# Reshaping a minibinder for phycoerythrobilin synthase

The starting design is a 70-residue minibinder with no reliably predicted position on its target, phycoerythrobilin synthase from Prochlorococcus phage P-SSM2. All structures and binding effects described here come from computation, not measurement.

Target: MTKNPRNNKPKKILDSSYKSKTIWQNYIDALFETFPQLEISEVWAKWDGGNVTKDGGDAKLTANIRTGEHFLKAREAHIVDPNSDIYNTILYPKTGADLPCFGMDLMKFSDKKVIIVFDFQHPREKYLFSVDGLPEDDGKYRFFEMGNHFSKNIFVRYCKPDEVDQYLDTFKLYLTKYKEMIDNNKPVGEDTTVYSDFDTYMTELDPVRGYMKNKFGEGRSEAFVNDFLFSYK

Starting design: GIVEKRLYKDEDDDLYILGIISKSPKTGLEYGFHVFFQSDSDEELDPNDIKVEDLGDINVISFEKYRVKR

Here is the predicted structure of the unmutated complex.
């Protein structure tokens, strides 16, 4: 008889167009608007964790290689599951000009917490690198220390998911500075051995193996780490 | 190889940061990196019992590294 249950649906249903974009879309757009020469030359993988392991669930990976003038590659990984949205990309410039890579790890891991990291990552362990006019690490996030591969300008911020674009102008400033390095040096060297020690070192430290193994299986995890993330070793 | 693990809890939002300190066989230098994970367990976590491969429900893994200062 009665039946107007009080379980009314919330009025605030998100727009479907809102659901079609990654939280990182504005950062990704800024990156490739700054470096439009970097076009996808290989779709290295598109994985669905639910098709491989029982633990994979809804996890998805897209891994691309981009190439373009003055770059050996940009390798980008985008990992999404119900709780997280991770965009990780490193730009490897061509060699001969002693330039850093530019790297980012843009990580949403819950509806409450985001970590944004981006930096100039120099392949030589013994150098401290810095860029005038950029913010310096202020020690607020003390477990990220500048060091042999990280610059004095490592940018680390914690925020909520709906606040990520507050750092977009800063990210664009870093991109502008990196573009100036590339444009002023115009590197053309093809010697990938400059990155061999860095990639070997990163592979030995490989914290992502456990995560990838649980989502995509051991064979895919090993291939991702050894052949995609750190392929110049 | 791995020479030390350190566990940090970042604020009160159940985020944990596992710092792994390793020694490069090539250079002999010690370096560290972070694995970020969430846990809603009330149990005390021992960093020496945490294996990265066992963090199957972690939501975030950082690819960043740092050098450990002594």
């Amino acid at each position: 008889m009665t039946k107007n249950p009080r379980n009314n649906k919330p009025k605030k249903i998100l727009d479907s167009s809102y659901k079609s974009k990654t939280i990182w879309q504005n950062y990704i757009d800024a990156l490739f608007e700054t470096f439009p020469q970097l076009e996808i030359s290989e779709v290295w993988a598109k994985w669905d964790g639910g098709n491989v392991t029982k633990d994979g669930g809804d996890a998805k990976l897209t891994a691309n290689i981009r190439t373009g003038e003055h770059f050996l590659k940009a390798r980008e990984a985008h990992i999404v599951d119900p709780n997280s949205d991770i965009y990780n990309t490193i730009l490897y410039p061509k060699t001969g000009a002693d330039l850093p890579c530019f790297g980012m790890d843009l990580m949403k891991f819950s509806d409450k917490k985001v970590i944004i990291v981006f930096d100039f990552q120099h392949p030589r362990e013994k150098y401290l690198f810095s860029v005038d006019g950029l913010p310096e690490d202020d020690g607020k996030y003390r477990f990220f220390e500048m060091g042999n591969h990280f610059s004095k300008n490592i940018f680390v911020r914690y925020c909520k998911p709906d606040e990520v674009d507050q750092y977009l102008d800063t990210f664009k400033l870093y991109l502008t500075k990196y573009k100036e390095m590339i444009d002023n040096n115009k590197p053309v060297g093809e010697d990938t051995t400059v990155y061999s020690d860095f990639d070997t070192y990163m592979t030995e430290l490989d914290p992502v193996r456990g995560y990838m193994k649980n989502k995509f299986g051991e064979g895919r995890s090993e291939a991702f780490v050894n052949d995609f993330l750190f392929s110049y070793k | 190889g791995i020479v030390e693990k350190r566990l940090y809890k970042d604020e009160d939002d159940d985020l944990y940061i596992l710092g792994i300190i390793s020694k490069s066989p090539k250079t002999g230098l010690e370096y560290g990196f972070h694995v970020f994970f969430q846990s809603d367990s009330d149990e005390e976590l021992d960093p020496n019992d945490i294996k990265v491969e066992d963090l199957g429900d972690i939501n975030v893994i950082s690819f960043e590294k740092y050098r450990v200062k002594r």

Each variant is built from and compared with the reference, meaning the best design so far. Swaps are always in the binder, and target residues are identified as such.

## 1. E53N/I61W/R67Y

Q: Loop residue E53 and strand residues I61 and R67 have no dependable contacts. Does E53N/I61W/R67Y weaken or strengthen predicted binding?

A: Neither; it stays equally poor, and the start remains the reference. Adding aromatic side chains here yields no reliable pose.

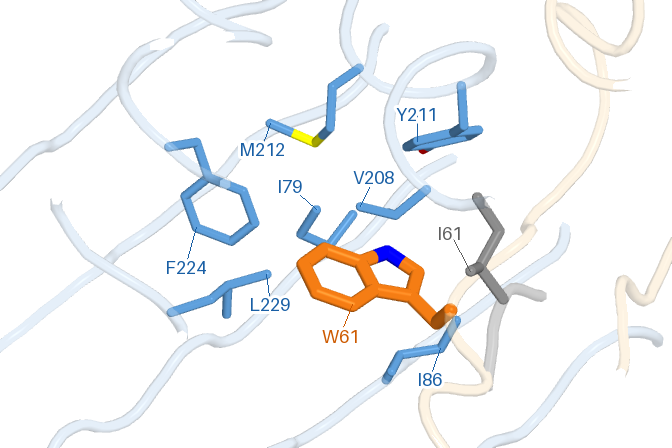
I61W near target I79, V208 and Y211, with the old side chain gray, the new one orange and target residues blue. In every panel, a dashed line is a polar contact in that particular model; only those that persist from model to model count as bonds in the text.

## 2. G32V/N59A/E64I

Q: Strand residues G32 and N59 and loop residue E64 also lack defined partners. Does G32V/N59A/E64I raise, lower or preserve predicted binding?

A: Raises it, and this becomes the reference. I64 packs against target G103, M104 and D105, with a backbone hydrogen bond to D105. V32 meets target M146, while A59 grazes target Y211. Removing a negative charge beside an aspartate plausibly helps, though no swap is isolated.

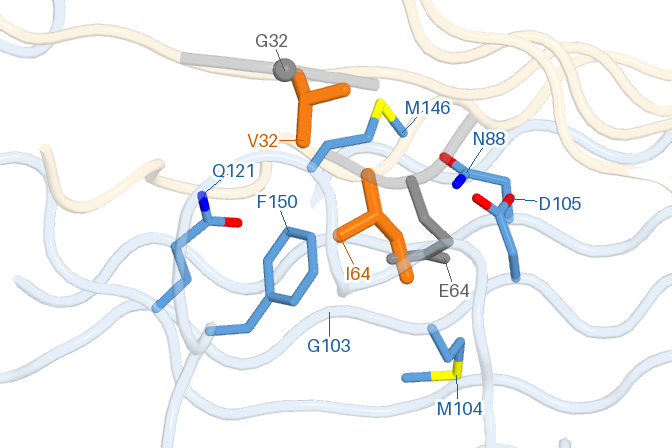
E64I and G32V near target M104, D105 and M146, with the old binder overlaid on the new pose.

## 3. S22L/H34F/F63L

Q: On the strands, S22 touches target L205, and H34 target F143 and F144. Loop residue F63 contacts target I79, N88, D105, V208 and L229. Weaker or stronger: the binder with S22L/H34F/F63L?

A: Stronger, by prediction, and all three carry forward. The pose shifts: L22 meets target M202, F34 adds target F150, and the L63 backbone hydrogen-bonds to target R75 as well as D105. Y66 and K69 gain hydrogen bonds to target D105 and H149, respectively. A better nonpolar fit may reseat the binder.

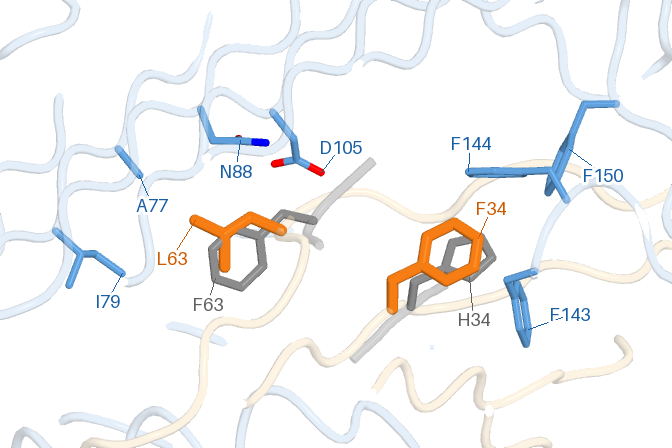
F63L and H34F near target N88, D105, F143, F144 and F150.

## 4. I17T/L29D

Q: Strand residue I17 rests on target F143, and strand residue L29 brushes target P123. Is the I17T/L29D variant a weaker or stronger partner?

A: Probably weaker in the model, so the reference stands. T17 keeps target F143, and D29 skims target F198. Y8 loses target F143 and K26 loses its salt bridge to target D197, which may outweigh new contacts from R6.

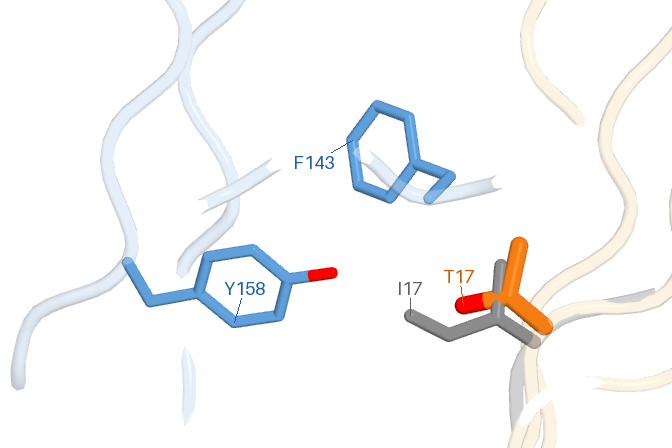
I17T beside target F143 and Y158.

## 5. K23E/F33M/L63F

Q: On the strands, K23 grazes target Y201 and F33 covers target D206, P207 and V208. L63 contacts target R75, N88, D105 and V208. What happens to binding with K23E/F33M/L63F?

A: Predicted binding stays about level, and the swaps are dropped. The E23 backbone bonds to target Y201, and M33 meets target L205 and V208. F63 reaches more nonpolar surface but trades backbone bonds to target R75 and D105 for one to N88. Gains and losses may cancel.

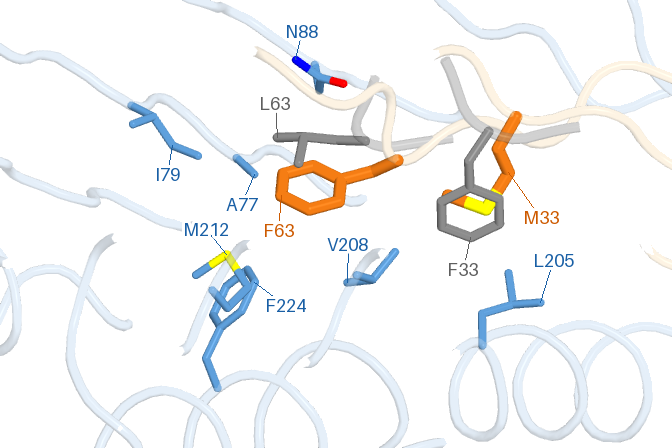
L63F and F33M near target I79, N88, L205 and V208.

## 6. V32M/F33M/A59L

Q: V32 now touches target F150, F33 lies along target D206 to V208, and A59 brushes target Y211. Is V32M/F33M/A59L a better, worse or equivalent binder?

A: A far worse binder, by prediction, and it is discarded. No reliable pose survives. Since F33M appears in a level variant, crowding at 32 or 59 seems the likelier cause.

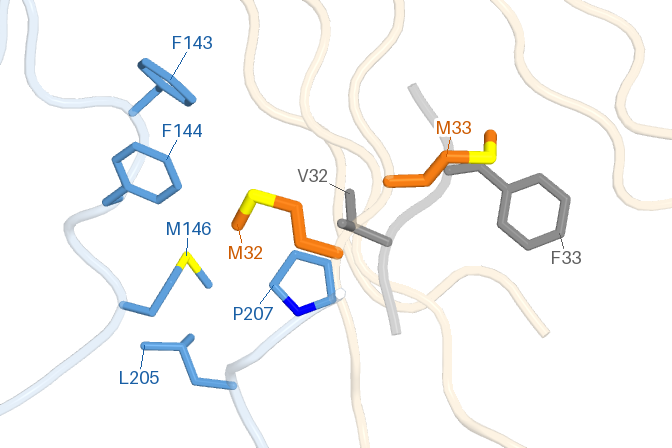
V32M and F33M near target F144, M146 and P207, with the old binder overlaid on the new pose.

## 7. F33I/I58N

Q: F33 contacts target D206 to V208, while loop residue I58 has no lasting partner. Does F33I/I58N weaken or strengthen predicted binding?

A: Strengthens it, giving a new reference. I33 retains only target P207, and N58 grazes target F109. The A59 backbone gains a hydrogen bond to target Y211. A compact side chain at 33 may seat better against this target helix, although N58 could also contribute.

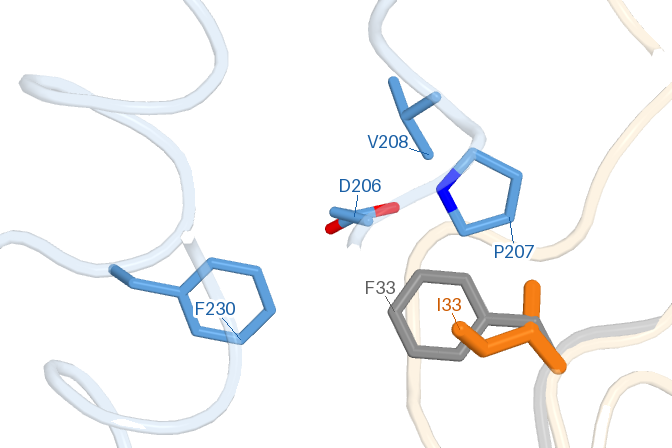
F33I beside target D206, P207, V208 and F230.

## 8. I17T/L29D/K51T

Q: I17 touches target F143, L29 now meets target E125, and loop residue K51 has no regular contact. Does I17T/L29D/K51T raise, lower or preserve predicted binding?

A: Roughly preserves it; the reference stays. T17 adds a hydrogen bond to target Y158, while D29 only skims target P123 and Y201. D14 gains a salt bridge to target K112, but A59 loses its bond to target Y211, suggesting an even trade.

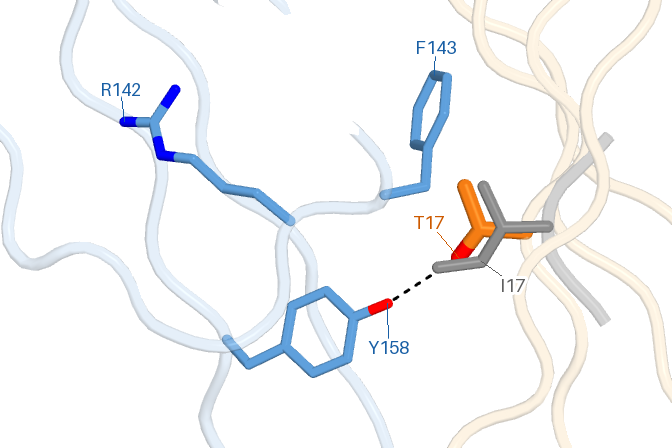
I17T near target R142, F143 and Y158.

## 9. I33V/F34V/I64V

Q: I33 rests on target P207, F34 on target F143 and F150, and I64 on target I90 and G103 to D105. What happens to binding with I33V/F34V/I64V?

A: Predicted binding deteriorates sharply, and nothing is kept. V33 holds target P207, but V34 exchanges target F150 for F144, and V64 exchanges target G103 and M104 for Q121. Valine may be too small to fill one or more of these sites.

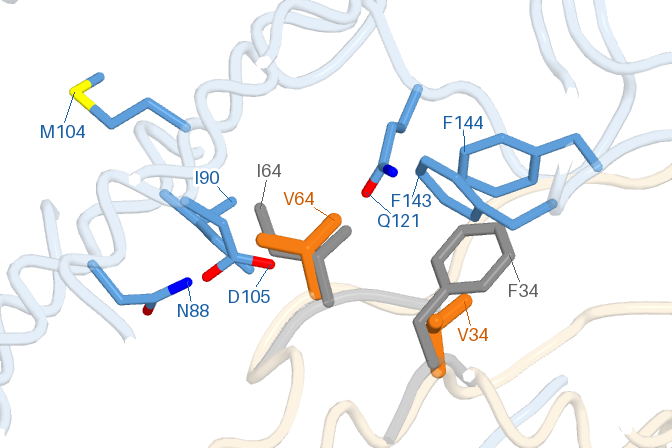
I64V and F34V near target I90, D105, F143 and F144.

## 10. S62I/K65P/K69R

Q: In the loops, S62 skims target D105, M107 and V208. K65 touches target M202, salt-bridges to target D206 and bonds through its backbone to target Q121. K69 pairs with target E125 and H149. Is S62I/K65P/K69R better, worse or equivalent?

A: Far worse in the model, so the reference holds. The binder can no longer be placed reliably. Proline lacks lysine's charge and backbone NH, making it a plausible cause, but the other swaps may contribute.

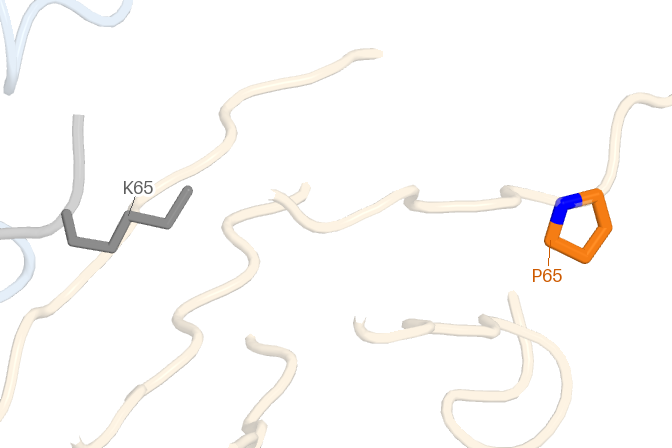
K65P, with the old binder overlaid on the new pose and no target residue near enough to draw.

## 11. Q38L/V52L/R67Q

Q: Strand residue Q38 touches target F109, loop residue V52 meets target P207 and Y211, and R67 salt-bridges to target E125. Does Q38L/V52L/R67Q weaken or strengthen predicted binding?

A: Weakens it, and the swaps are dropped. Both leucines keep the old partners, but Q67 replaces the salt bridge with a hydrogen bond. Bridges from D10 to target K113 and K26 to target D197 also disappear, so lost charge pairing is a likely reason.

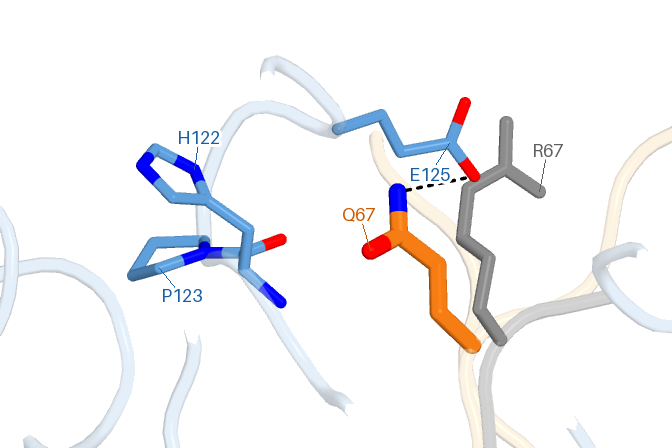
R67Q beside target H122, P123 and E125.

## 12. R6N/Y8D/L63F

Q: On the first strand, R6 hydrogen-bonds to target N148 and Y8 to target R142. L63 sits against target N88 and V208. Does R6N/Y8D/L63F raise, lower or preserve predicted binding?

A: Lowers it greatly; the reference stays. N6 meets target F143, D8 salt-bridges to target R142, and F63 adds target I79 and L229. However, the pose shifts, parting I20 and V52 from target P207 and V32 from target F150. That lost packing may outweigh the local gains.

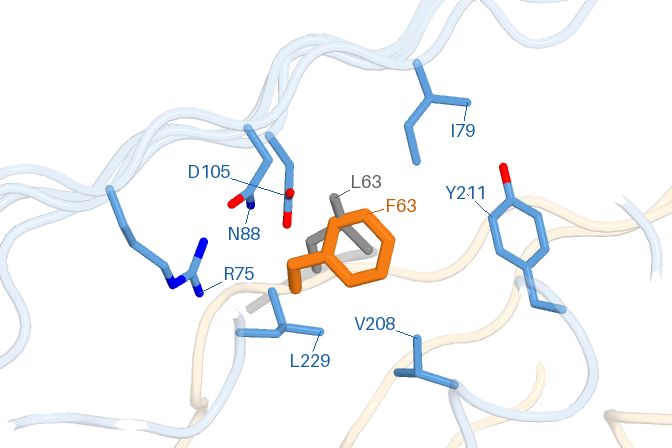
L63F near target R75, I79, N88, D105 and L229.

## 13. K26N/Q38R/L63Y

Q: Loop residue K26 salt-bridges to target D197, Q38 touches target F109, and L63 contacts target R75, N88, D105 and V208. Weaker or stronger: the binder with K26N/Q38R/L63Y?

A: Weaker, by prediction, and it is set aside. N26 loses the bridge. R38 bonds to the backbone of target F109 but nears the positive target K9. In a shifted pose, Y63 reaches target M202, D206, P207 and F230, while I20 and I33 lose target P207. Poorer charge matching and extra bulk could both matter.

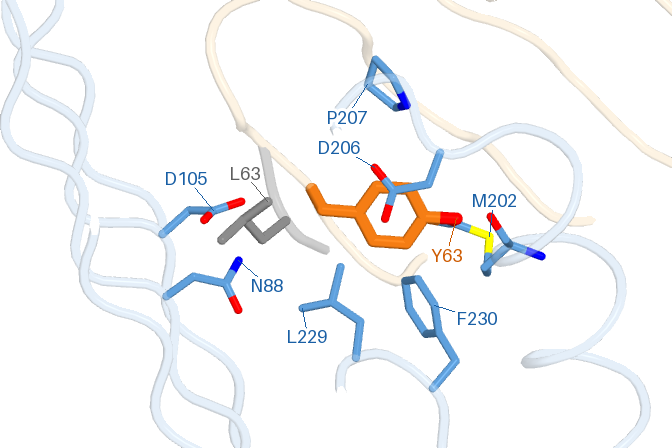
L63Y near target N88, M202, D206, P207 and F230.

## 14. F36M/N58W

Q: Strand residue F36 lies against target M107 and I115, and N58 brushes target F109. Is the F36M/N58W variant a weaker or stronger partner?

A: Much weaker, the prediction suggests, so neither swap stays. M36 adds target F109, and W58 engages target K3 and N7 near the N-terminus. Meanwhile F34 loses target F150, V52 loses target Y211, and the K26 salt bridge breaks. The new contacts appear to come at the main interface's expense.

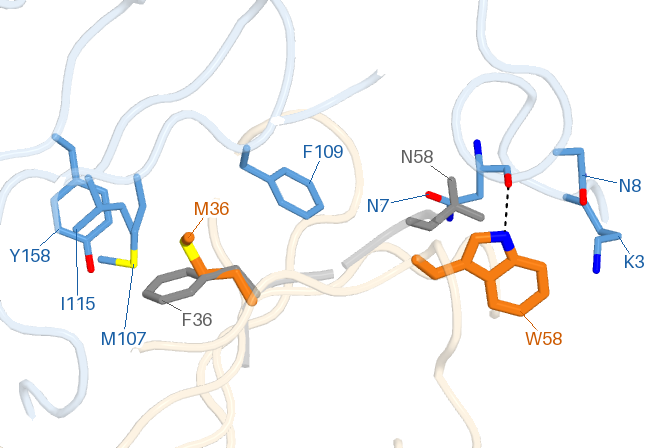
F36M and N58W near target K3, N7, M107, F109 and I115.

## 15. D14N/I17T

Q: Loop residue D14 has no lasting partner, and I17 rests on target F143. What happens to binding with D14N/I17T?

A: Predicted binding improves, and this becomes the reference. N14 remains unengaged, T17 grazes target Y158, and F36 gains packing against that tyrosine. These small changes do not clearly explain the gain. The earlier I17T variants also carry L29D, so threonine's own effect is unresolved.

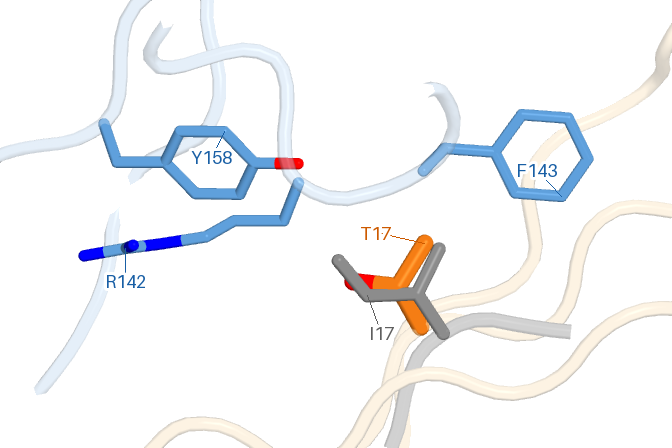
I17T alongside target R142, F143 and Y158.

## The resulting design and what the target wants

Variant 15 is the best overall, with a confidently modelled interface and far better predicted binding than the start. It carries D14N/I17T/S22L/G32V/F33I/H34F/I58N/N59A/F63L/E64I.

Final design: GIVEKRLYKDEDDNLYTLGIILKSPKTGLEYVIFVFFQSDSDEELDPNDIKVEDLGDNAVISLIKYRVKR

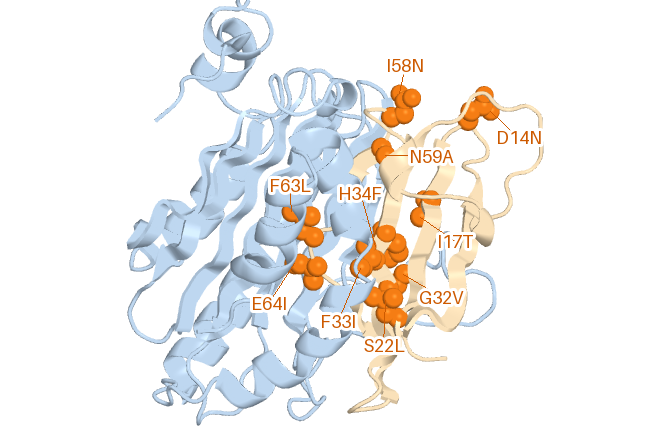
The whole final complex, with the target pale blue, the binder pale orange and side chains that differ from the start as orange spheres.

The predictions favor a binder whose residues 63 to 69 make backbone hydrogen bonds to target R75, D105, Q121 and H149. Within this stretch they favor leucine at 63 and isoleucine at 64, with Y66 hydrogen-bonding to target D105.

Around it, they favor nonpolar side chains of matched size. V32, aromatic F34 and V68 cover target F143, F144 and F150, while F36 covers target M107, I115 and Y158. Branched I20, I33, V52 and I61 surround target P207, and L22 meets target M202. Complementary charges complete the fit: D10 with target K113, K26 with target D197, K65 with target D206, and R67 with target E125.

The predictions discourage aromatic rings at 63, proline at 65, added bulk at 32, 58 or 59, shrinking 33, 34 and 64 together, and giving up salt bridges. Because every variant combines swaps, each caution rests on a combination and is not established for any single position.